# An antibody Fv against ribosomal protein uL23

The target was large ribosomal subunit protein uL23, from the unclassified Parcubacteria group.

Target sequence: MPQGKNPGLYKIVEKPIVTEKAVSLSGGNKYVFRVSPKTNKVEVRKAIEKLYDVKVKDIRVINVIAKKRQVGRFEGWRSGFKKAIITLEKGFSIEISHS

Starting Fv, each chain numbered sequentially: VH: QVQLVQSGAEVKKPGASVKVSCKASGYTFTDYAMSWVRQAPGQGLEWMGVIDTGGNPDYAQKLQGRVTMTTDTSTSTAYMELRSLRSDDTAVYYCARTASETMKVWGQGTTVTVSS VL: DIQMTQSPSSLSASVGDRVTITCRASEDIYLGLSWYQQKPGKAPKLLIYAVIALHTGVPSRFSGSGSGTDFTLTISSLQPEDFATYYCQQYYDNYTFGQGTKLEIK

Predicted structure:
């Protein structure tokens, strides 16, 4: 596909989640990403497959609900987001770099 | 094993044209796009364009009208032709097999020198 | 056009040092960023794609991070073969390379 002609796919996957827990899932060929709140599994599959040149076996989308957050003596709100747990087909992997 | 072998060095005069070839082997040629990138002496990399698996090119705006990218699927060869050459077109020209927007395999480069 | 600005333009470091190269996009490019290594007289090689993913065969001392407009390539323990020029490239909207960072080993 010509580059730059499908910029909407890049907006679906916002950033990788590289916490220690998320990284531990890569041994089971699972990867975690923060995704657009308005997306669905079909669009997430297309975006991940294009972005990482892989075939996706399964996608689990989790809505992380906005929560009231207290930091010391102050209250605030952390907005909600969606995360996707991606399982890749056999023979595909993403080698995530770690610093 | 995947290889991209480019045609040899060229010396051209201003106003001429050059056509660089890039022969692919070790993979199904029609499964991947081919990008062209050039690098002037002492300078950084400059993307020139890409030709997709269907033979449809997309060119850098700066080069629109002067460049033509084609493929010959029967010989697994990509071509880049740059017309109306100027001295600032002196560069090494690379082909690169492109999948999912990244250039994973590169040719060895073709030096094109444009001098009067 | 999305402009990509690398810093520094060049640096010198010793074997074993931790080296960090940054790349800033003029607008949000999300995860559409790759890093390339180029040695003198050679074609570039892909190191990192989609910000964090190592290309096949790239040593684990290389890592990528960032999102949005600010991105970093890190070499955790510099080796003699890492002497090269490094380029970031955005591929979110068309393609734009950074101007390059030349890494010299003392």
């Amino acid at each position: 596909m010509p580059q730059g002609k499908n910029p909407g796919l890049y907006k679906i996957v916002e950033k990788p989640i590289v916490t220690e827990k998320a990284v531990s899932l890569s041994g089971g060929n699972k990867y975690v990403f923060r995704v657009s709140p308005k997306t669905n599994k079909v669009e997430v599959r297309k975006a991940i497959e294009k972005l990482y040149d892989v075939k996706v076996k399964d996608i689990r989308v989790i809505n992380v609900i906005a929560k009231k957050r207290q930091v010391g003596r102050f209250e605030g709100w952390r907005s909600g987001f969606k995360k996707a747990i991606i399982t890749l087909e056999k023979g595909f992997s993403i080698e995530i770099s770690h610093s | 094993q995947v290889q991209l072998v480019q045609s040899g060095a060229e010396v051209k005069k201003p106003g001429a044209s050059v056509k660089v070839s890039c022969k692919a082997s070790g993979y199904t040629f029609t499964d991947y796009a081919m990008s062209w990138v050039r690098q002037a002496p002492g300078q950084g990399l400059e993307w020139m364009g890409v030709i997709d698996t269907g033979g449809n090119p997309d060119y850098a705006q700066k080069l629109q009208g002067r460049v033509t990218m084609t493929t010959d699927t029967s010989t697994s060869t990509a071509y880049m032709e740059l017309r109306s050459l100027r001295s600032d077109d002196t560069a090494v020209y690379y082909c690169a097999r492109t999948a999912s927007e990244t250039m994973k395999v590169w040719g060895q480069g073709t030096t094109v020198t444009v001098s009067s | 056009d999305i402009q990509m600005t690398q810093s520094p333009s060049s640096l010198s470091a010793s074997v074993g040092d931790r080296v960090t190269i940054t790349c800033r996009a003029s607008e949000d490019i999300y995860l559409g960023l790759s890093w390339y290594q180029q040695k003198p007289g050679k074609a570039p090689k892909l190191l990192i794609y989609a910000v964090i993913a190592l290309h096949t065969g790239v040593p684990s001392r290389f890592s990528g991070s960032g999102s949005g407009t600010d991105f970093t390539l890190t070499i955790s323990s510099l080796q003699p073969e890492d002497f090269a020029t490094y380029y970031c490239q955005q591929y979110y909207d068309n393609y734009t390379f950074g101007q390059g960072t030349k890494l010299e080993i003392k």

All structures and binding changes here were computed rather than measured, with a structure prediction model scoring each variant's interface.

## The loops of both chains

We began with heavy-chain Asp58→Glu / light-chain Ile52→Leu. Asp58 grazed the target's N-terminus, while Ile52 lay against target Pro16 and Ile96 and hydrogen-bonded to Ser97. Predicted binding was stronger, making this design the reference. Leu52 kept those contacts and Glu58 reached target Pro2, so the extra length may have helped.

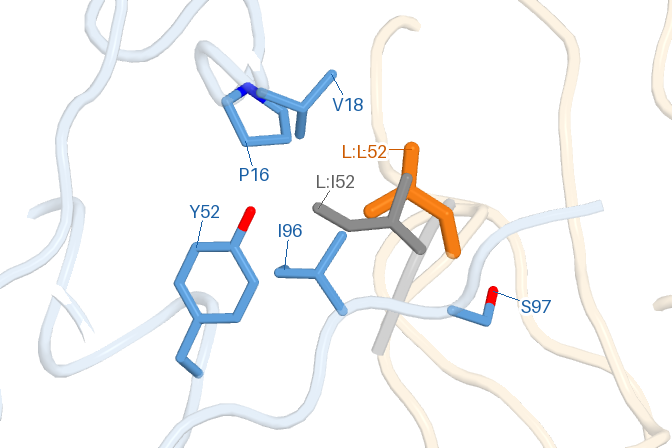
Light-chain Ile52→Leu near target Pro16, Ile96 and Ser97, with the old side chain gray, the new one orange and target residues blue. The close-ups each come from a single predicted structure, whose polar contacts are dashed; the description keeps to bonds found in a majority of the models.

Next came heavy-chain Ser100→Ala / light-chain Leu31→Met. Ser100 hydrogen-bonded to the target's Lys50 backbone, and Leu31 touched Val13, Glu14 and Leu51. The design was inferior by the score. Ala100 lost the bond, and Met31 exchanged target Val13 and Leu51 for Pro16; either loss could have mattered.

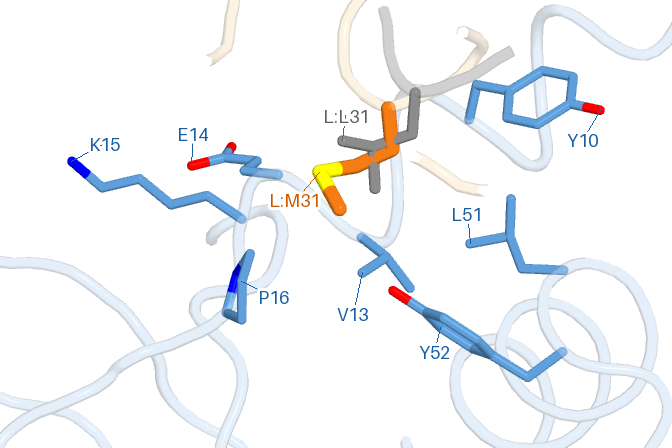
Light-chain Leu31→Met near target Val13, Glu14, Pro16 and Leu51.

Then we had heavy-chain Ala99→Ser / light-chain Leu52→Ile / light-chain Tyr91→Lys. On the target, Ala99 brushed Asp53, Leu52 met Pro16, Ile96 and Ser97, and Tyr91 touched Tyr10. Predicted binding grew stronger, and all three entered the reference. Ser99 hydrogen-bonded to target Asp53, a plausible source of the gain. Lys91 still touched target Tyr10, while Ile52 lost the Ser97 bonds.

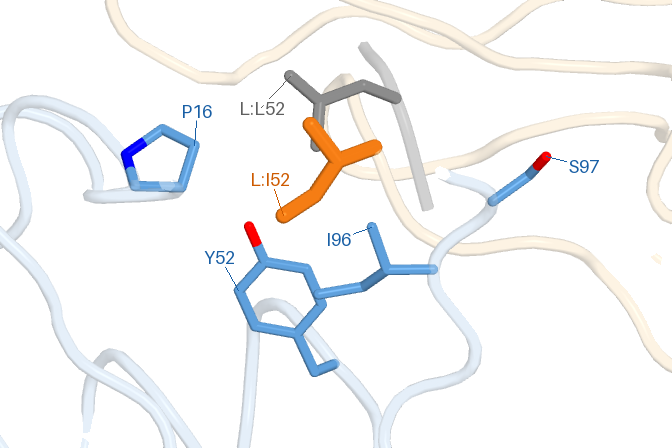
Light-chain Leu52→Ile near target Pro16, Ile96 and Ser97.

Heavy-chain Glu58→Asp / light-chain Lys91→Tyr restored two starting residues. Glu58 had skimmed target Pro2 and Lys5, and Lys91 had rested against Tyr10. Predicted binding was weaker. Asp58 made no lasting contact and Tyr91 kept the same partner, leaving the cause unclear.

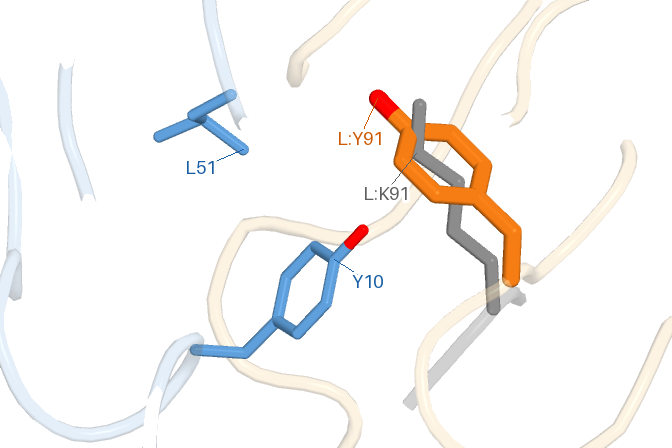
Light-chain Lys91→Tyr near target Tyr10 and Leu51.

## CDR-H2 and CDR-L2

Heavy-chain Asn56→His / Pro57→Arg replaced two residues without consistent target contacts. The score was about level, and the reference stood. His56 reached target Pro2 and Arg57 found no partner, suggesting that touching the N-terminus counted for little.

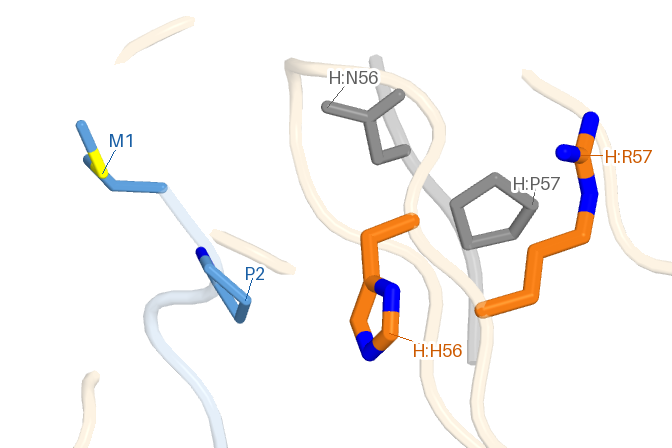
Heavy-chain Asn56→His / Pro57→Arg near target Met1 and Pro2.

Now consider heavy-chain Glu58→Arg / light-chain Leu54→Asn. Glu58 skimmed the target's N-terminus; Leu54 touched target Glu95 and Ser97, bonding backbone to backbone with Glu95. Predicted binding was essentially unchanged. Arg58 met target Pro2, while Asn54 kept the backbone bond and added a bond to Ser97. Charge at position 58 apparently mattered little.

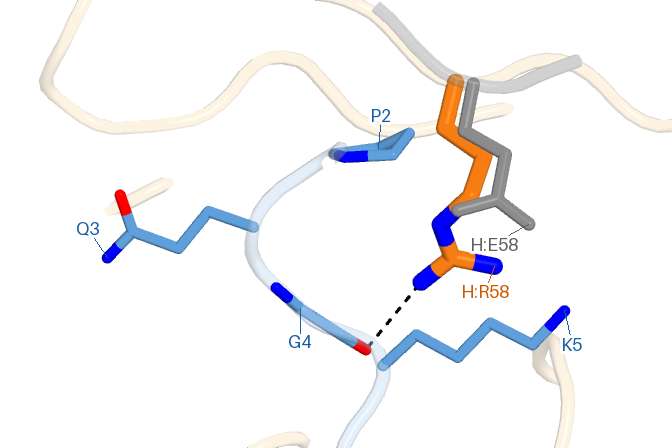
Heavy-chain Glu58→Arg near target Pro2, Gln3 and Lys5.

## CDR-H3, CDR-L3 and their neighbors

We turned to heavy-chain Ser99→Asn / heavy-chain Ser100→Asp / light-chain Tyr92→Gln. The serines hydrogen-bonded to target Asp53 and the Lys50 backbone, respectively, and Tyr92 covered Pro7, Tyr10 and Lys11. This design proved inferior by the score. Asn99 kept its bond. Asp100 formed a salt bridge with target Lys50 but sat near Asp53, and Gln92 lost Lys11. Repulsion between the aspartates or reduced packing may have hurt.

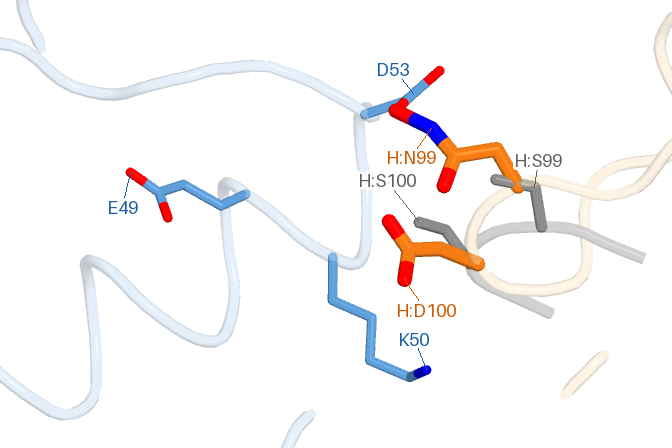
Heavy-chain Ser99→Asn / Ser100→Asp near target Lys50 and Asp53.

Heavy-chain Ser99→Asn / light-chain Tyr92→Gly revisited the residues facing target Asp53 and the Pro7, Tyr10 and Lys11 patch. Predicted binding came out weaker. Asn99 again held its bond, but Gly92 only grazed target Pro7. The missing ring was a likely cause, though Asn99 was in both designs too.

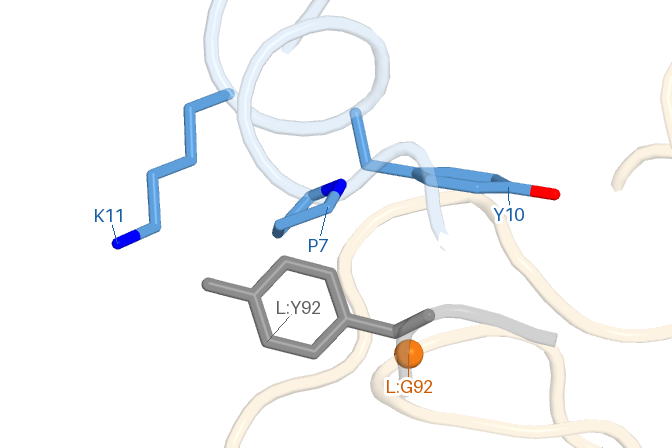
Light-chain Tyr92→Gly near target Pro7, Tyr10 and Lys11.

In heavy-chain Pro57→Thr / light-chain Lys91→Tyr, the proline had no regular partner and the lysine touched target Tyr10. The result was inferior by the score. Thr57 brushed target Pro2, and Tyr91 retained Tyr10. Two setbacks sharing Tyr91 suggested that it suited this site less than lysine, although its own contacts did not show why.

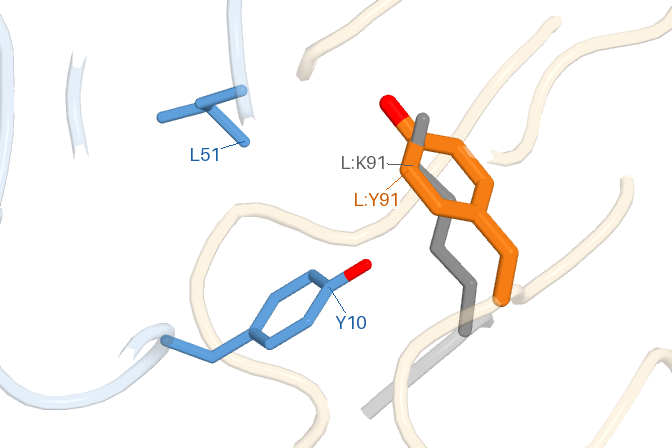
Light-chain Lys91→Tyr near target Tyr10 and Leu51.

Light-chain Leu54→Thr / Asp93→Thr altered the residue bonded to target Glu95 and one forming a salt bridge with Lys5. Predicted binding held about steady, so neither was kept. Thr54 preserved the backbone bond, which needs no particular side chain. Thr93 lost the salt bridge, which therefore seemed dispensable.

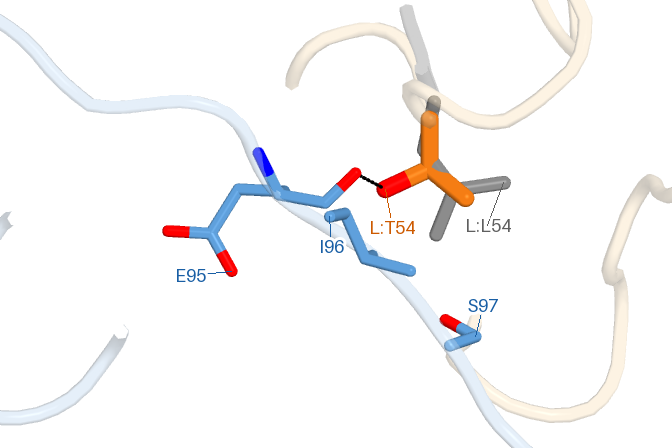
Light-chain Leu54→Thr near target Glu95, Ile96 and Ser97.

Next was heavy-chain Ser100→Asn / light-chain Lys91→Phe, where the serine bonded to the target's Lys50 backbone and the lysine touched Tyr10. Superior by the score, this became the reference. Asn100 kept the bond and added packing against target Lys50 and Asp53 without bringing a charge. Phe91 touched both Tyr10 and Leu51 of the target; lacking tyrosine's hydroxyl, it perhaps fitted that hydrophobic spot better. Neither substitution was tested alone.

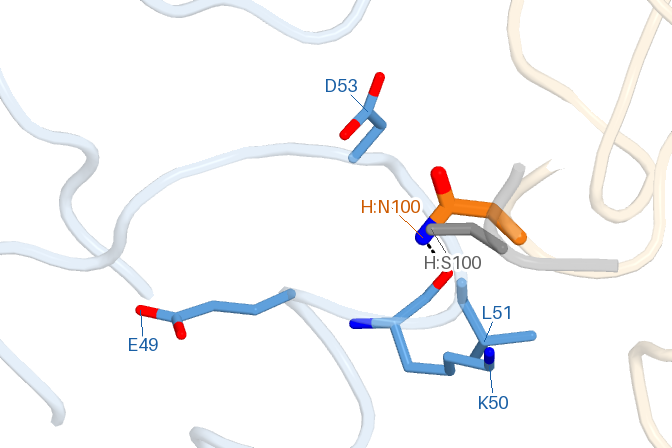
Heavy-chain Ser100→Asn near target Lys50 and Asp53.

Heavy-chain Lys104→Tyr / light-chain Ile52→Val followed. Lys104 formed a salt bridge with target Asp53, and Ile52 nestled among Pro16, Tyr52 and Ile96. Predicted binding was far weaker. Tyr104 lost contact, and the smaller Val52 gave up target Tyr52 while gaining bonds to Ser97. Since leucine had been tolerated without touching that tyrosine, the lost salt bridge seemed the likelier cause.

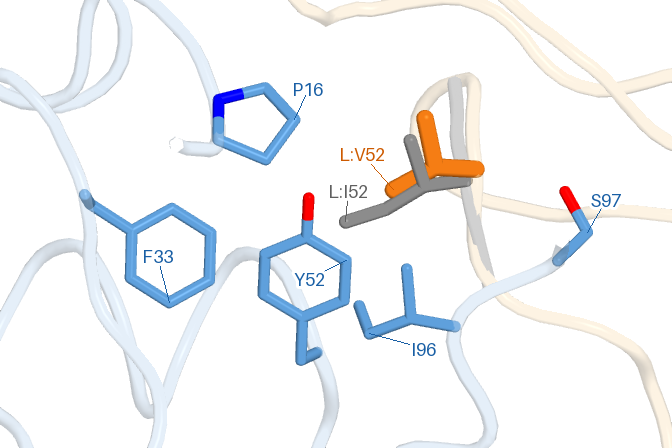
Light-chain Ile52→Val near target Pro16, Tyr52, Ile96 and Ser97.

With light-chain Tyr92→Glu / Tyr95→Phe, one ring had lain against target Tyr10 and Lys11, while the other had skimmed Lys5. This design was far inferior by the score. Glu92 touched only target Pro7, and Phe95 brushed Gly4. Once again, uncovering the target's Tyr10 and Lys11 was the probable cost.

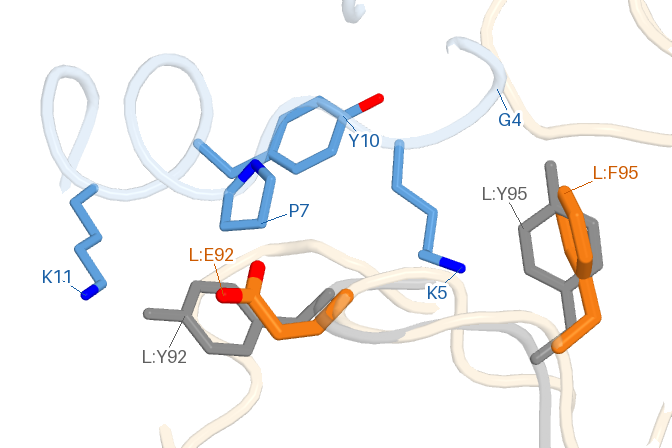
Light-chain Tyr92→Glu / Tyr95→Phe near target Lys5, Pro7, Tyr10 and Lys11.

Then came heavy-chain Glu101→Tyr / light-chain Tyr30→Lys / light-chain Asn94→Val. On the target, Glu101 bonded to Tyr10 and paired with Lys50, Tyr30 touched Tyr10, Lys11 and Glu14, and Asn94 bonded to Lys5. Predicted binding hardly moved, leaving the reference in place. Tyr101 lay against target Asn6, Tyr10 and Lys50, Lys30 retained only Lys11, and Val94 lost contact. New packing may have offset the losses.

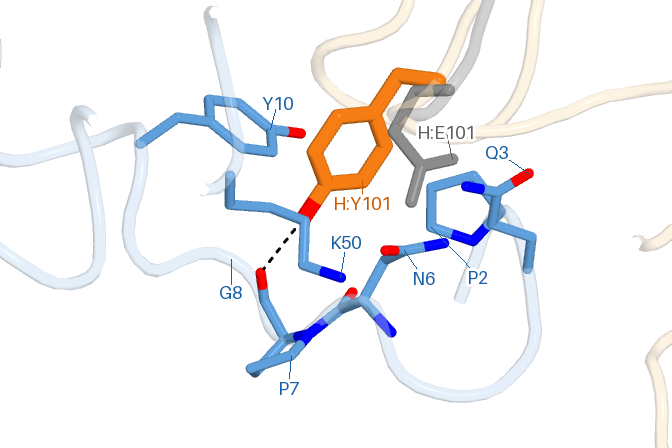
Heavy-chain Glu101→Tyr near target Asn6, Tyr10 and Lys50.

Heavy-chain Glu101→Lys / Thr102→Lys changed that same partner of target Tyr10 and Lys50, along with a threonine that had no stable contact. Predicted binding was stronger, and both lysines joined the reference. Lys101 gave up the salt bridge and touched target Gln3 and Tyr10. Lys102 formed a salt bridge with target Asp53 and hydrogen-bonded to the Lys50 and Leu51 backbone. Carbonyls at a helix end welcome positive charge, so Lys102 plausibly contributed, though it was never tested alone.

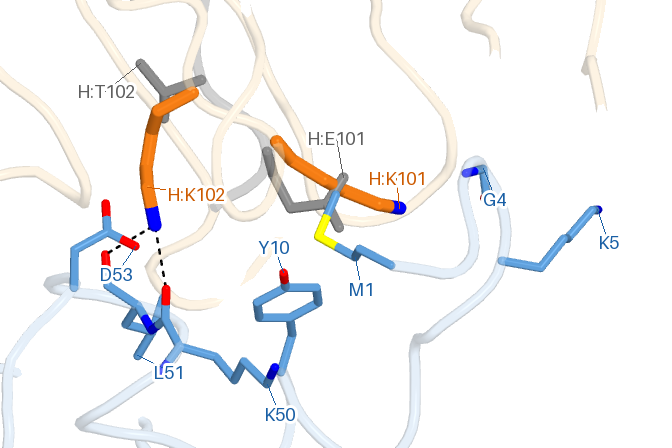
Heavy-chain Glu101→Lys / Thr102→Lys near target Tyr10, Lys50, Leu51 and Asp53.

## CDR-L1 and the surrounding loops

We moved to light-chain Leu31→Ile / Tyr92→His. Leu31 contacted the target from Val13 through Pro16, plus Phe33 and Leu51, while Tyr92 covered Pro7, Tyr10 and Lys11. By the score the design was comparable, and it was not adopted. Ile31 touched target Val13, Lys15, Leu51 and Tyr52, and His92 retained Tyr10 and Lys11. A branched aliphatic side chain and a flat ring apparently preserved what mattered.

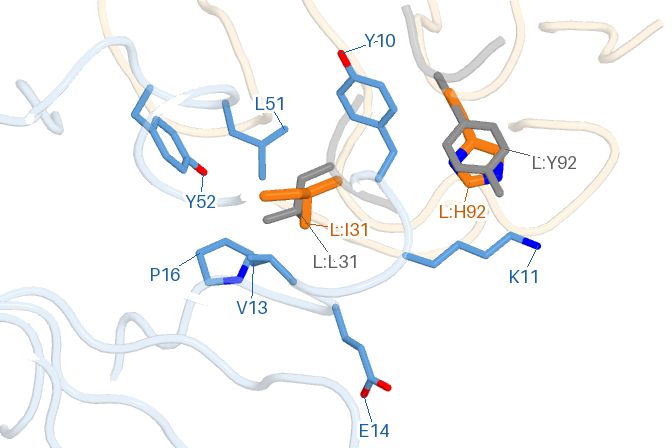
Light-chain Leu31→Ile / Tyr92→His near target Tyr10, Lys11, Val13 and Leu51.

In heavy-chain Asp52→Val / light-chain Leu31→Tyr / light-chain Ile52→Phe, the aspartate had grazed target Met1 and Gln3. Leu31 had occupied the patch around target Val13 and Leu51, and Ile52 had met Pro16, Tyr52 and Ile96. Predicted binding was much weaker. The model could not place the antibody reliably, so no contacts could be read. Two bulky rings may have crowded these sites, but that remained a guess.

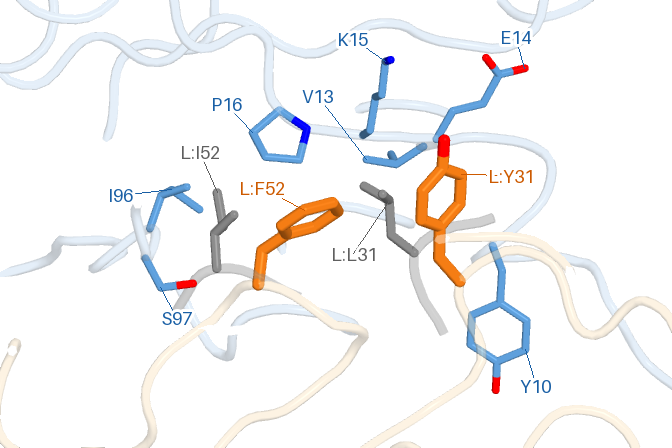
Light-chain Leu31→Tyr / Ile52→Phe near target Val13, Pro16 and Ile96.

## The interface as a whole

The best design was the reference carrying heavy-chain Asp58→Glu / Ala99→Ser / Ser100→Asn / Glu101→Lys / Thr102→Lys and light-chain Tyr91→Phe. It was far superior to the start by the score, with a confidently modelled interface.

Final sequence: VH: QVQLVQSGAEVKKPGASVKVSCKASGYTFTDYAMSWVRQAPGQGLEWMGVIDTGGNPEYAQKLQGRVTMTTDTSTSTAYMELRSLRSDDTAVYYCARTSNKKMKVWGQGTTVTVSS VL: DIQMTQSPSSLSASVGDRVTITCRASEDIYLGLSWYQQKPGKAPKLLIYAVIALHTGVPSRFSGSGSGTDFTLTISSLQPEDFATYYCQQFYDNYTFGQGTKLEIK

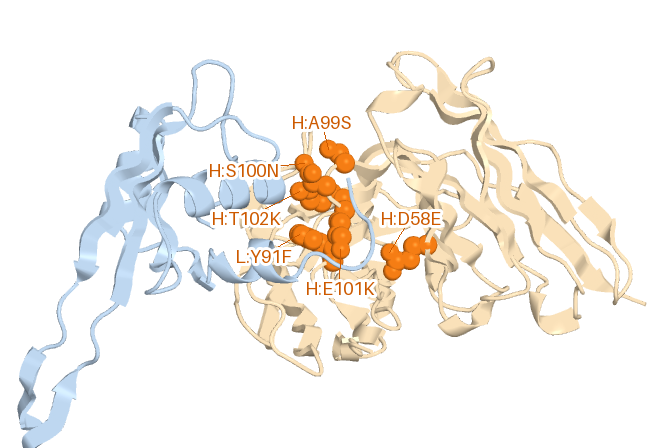
The final complex, with the target pale blue, the binder pale orange and side chains that differ from the start as orange spheres.

So what did this target want? Around its Lys50, Leu51 and Asp53, the predictions favored hydrogen-bond donors and positive charge: heavy-chain Ser99, Asn100, Lys102 and Lys104. Against its Tyr10 and Lys11 they favored a ring, tyrosine or histidine, at light-chain 92, with phenylalanine at light-chain 91 spanning target Tyr10 and Leu51. The hydrophobic surface around target Val13, Pro16, Leu51 and Ile96 suited leucine or isoleucine at light-chain 31 and 52. Light-chain 54 worked through its backbone and tolerated several side chains, while contacts with the target's N-terminus seemed to count for little.

With the caution that substitutions always came in groups, the predictions argued against an acid at heavy-chain 100, removing heavy-chain Lys104, tyrosine at light-chain 91, losing the ring at light-chain 92, and placing bulky aromatics at both light-chain 31 and 52.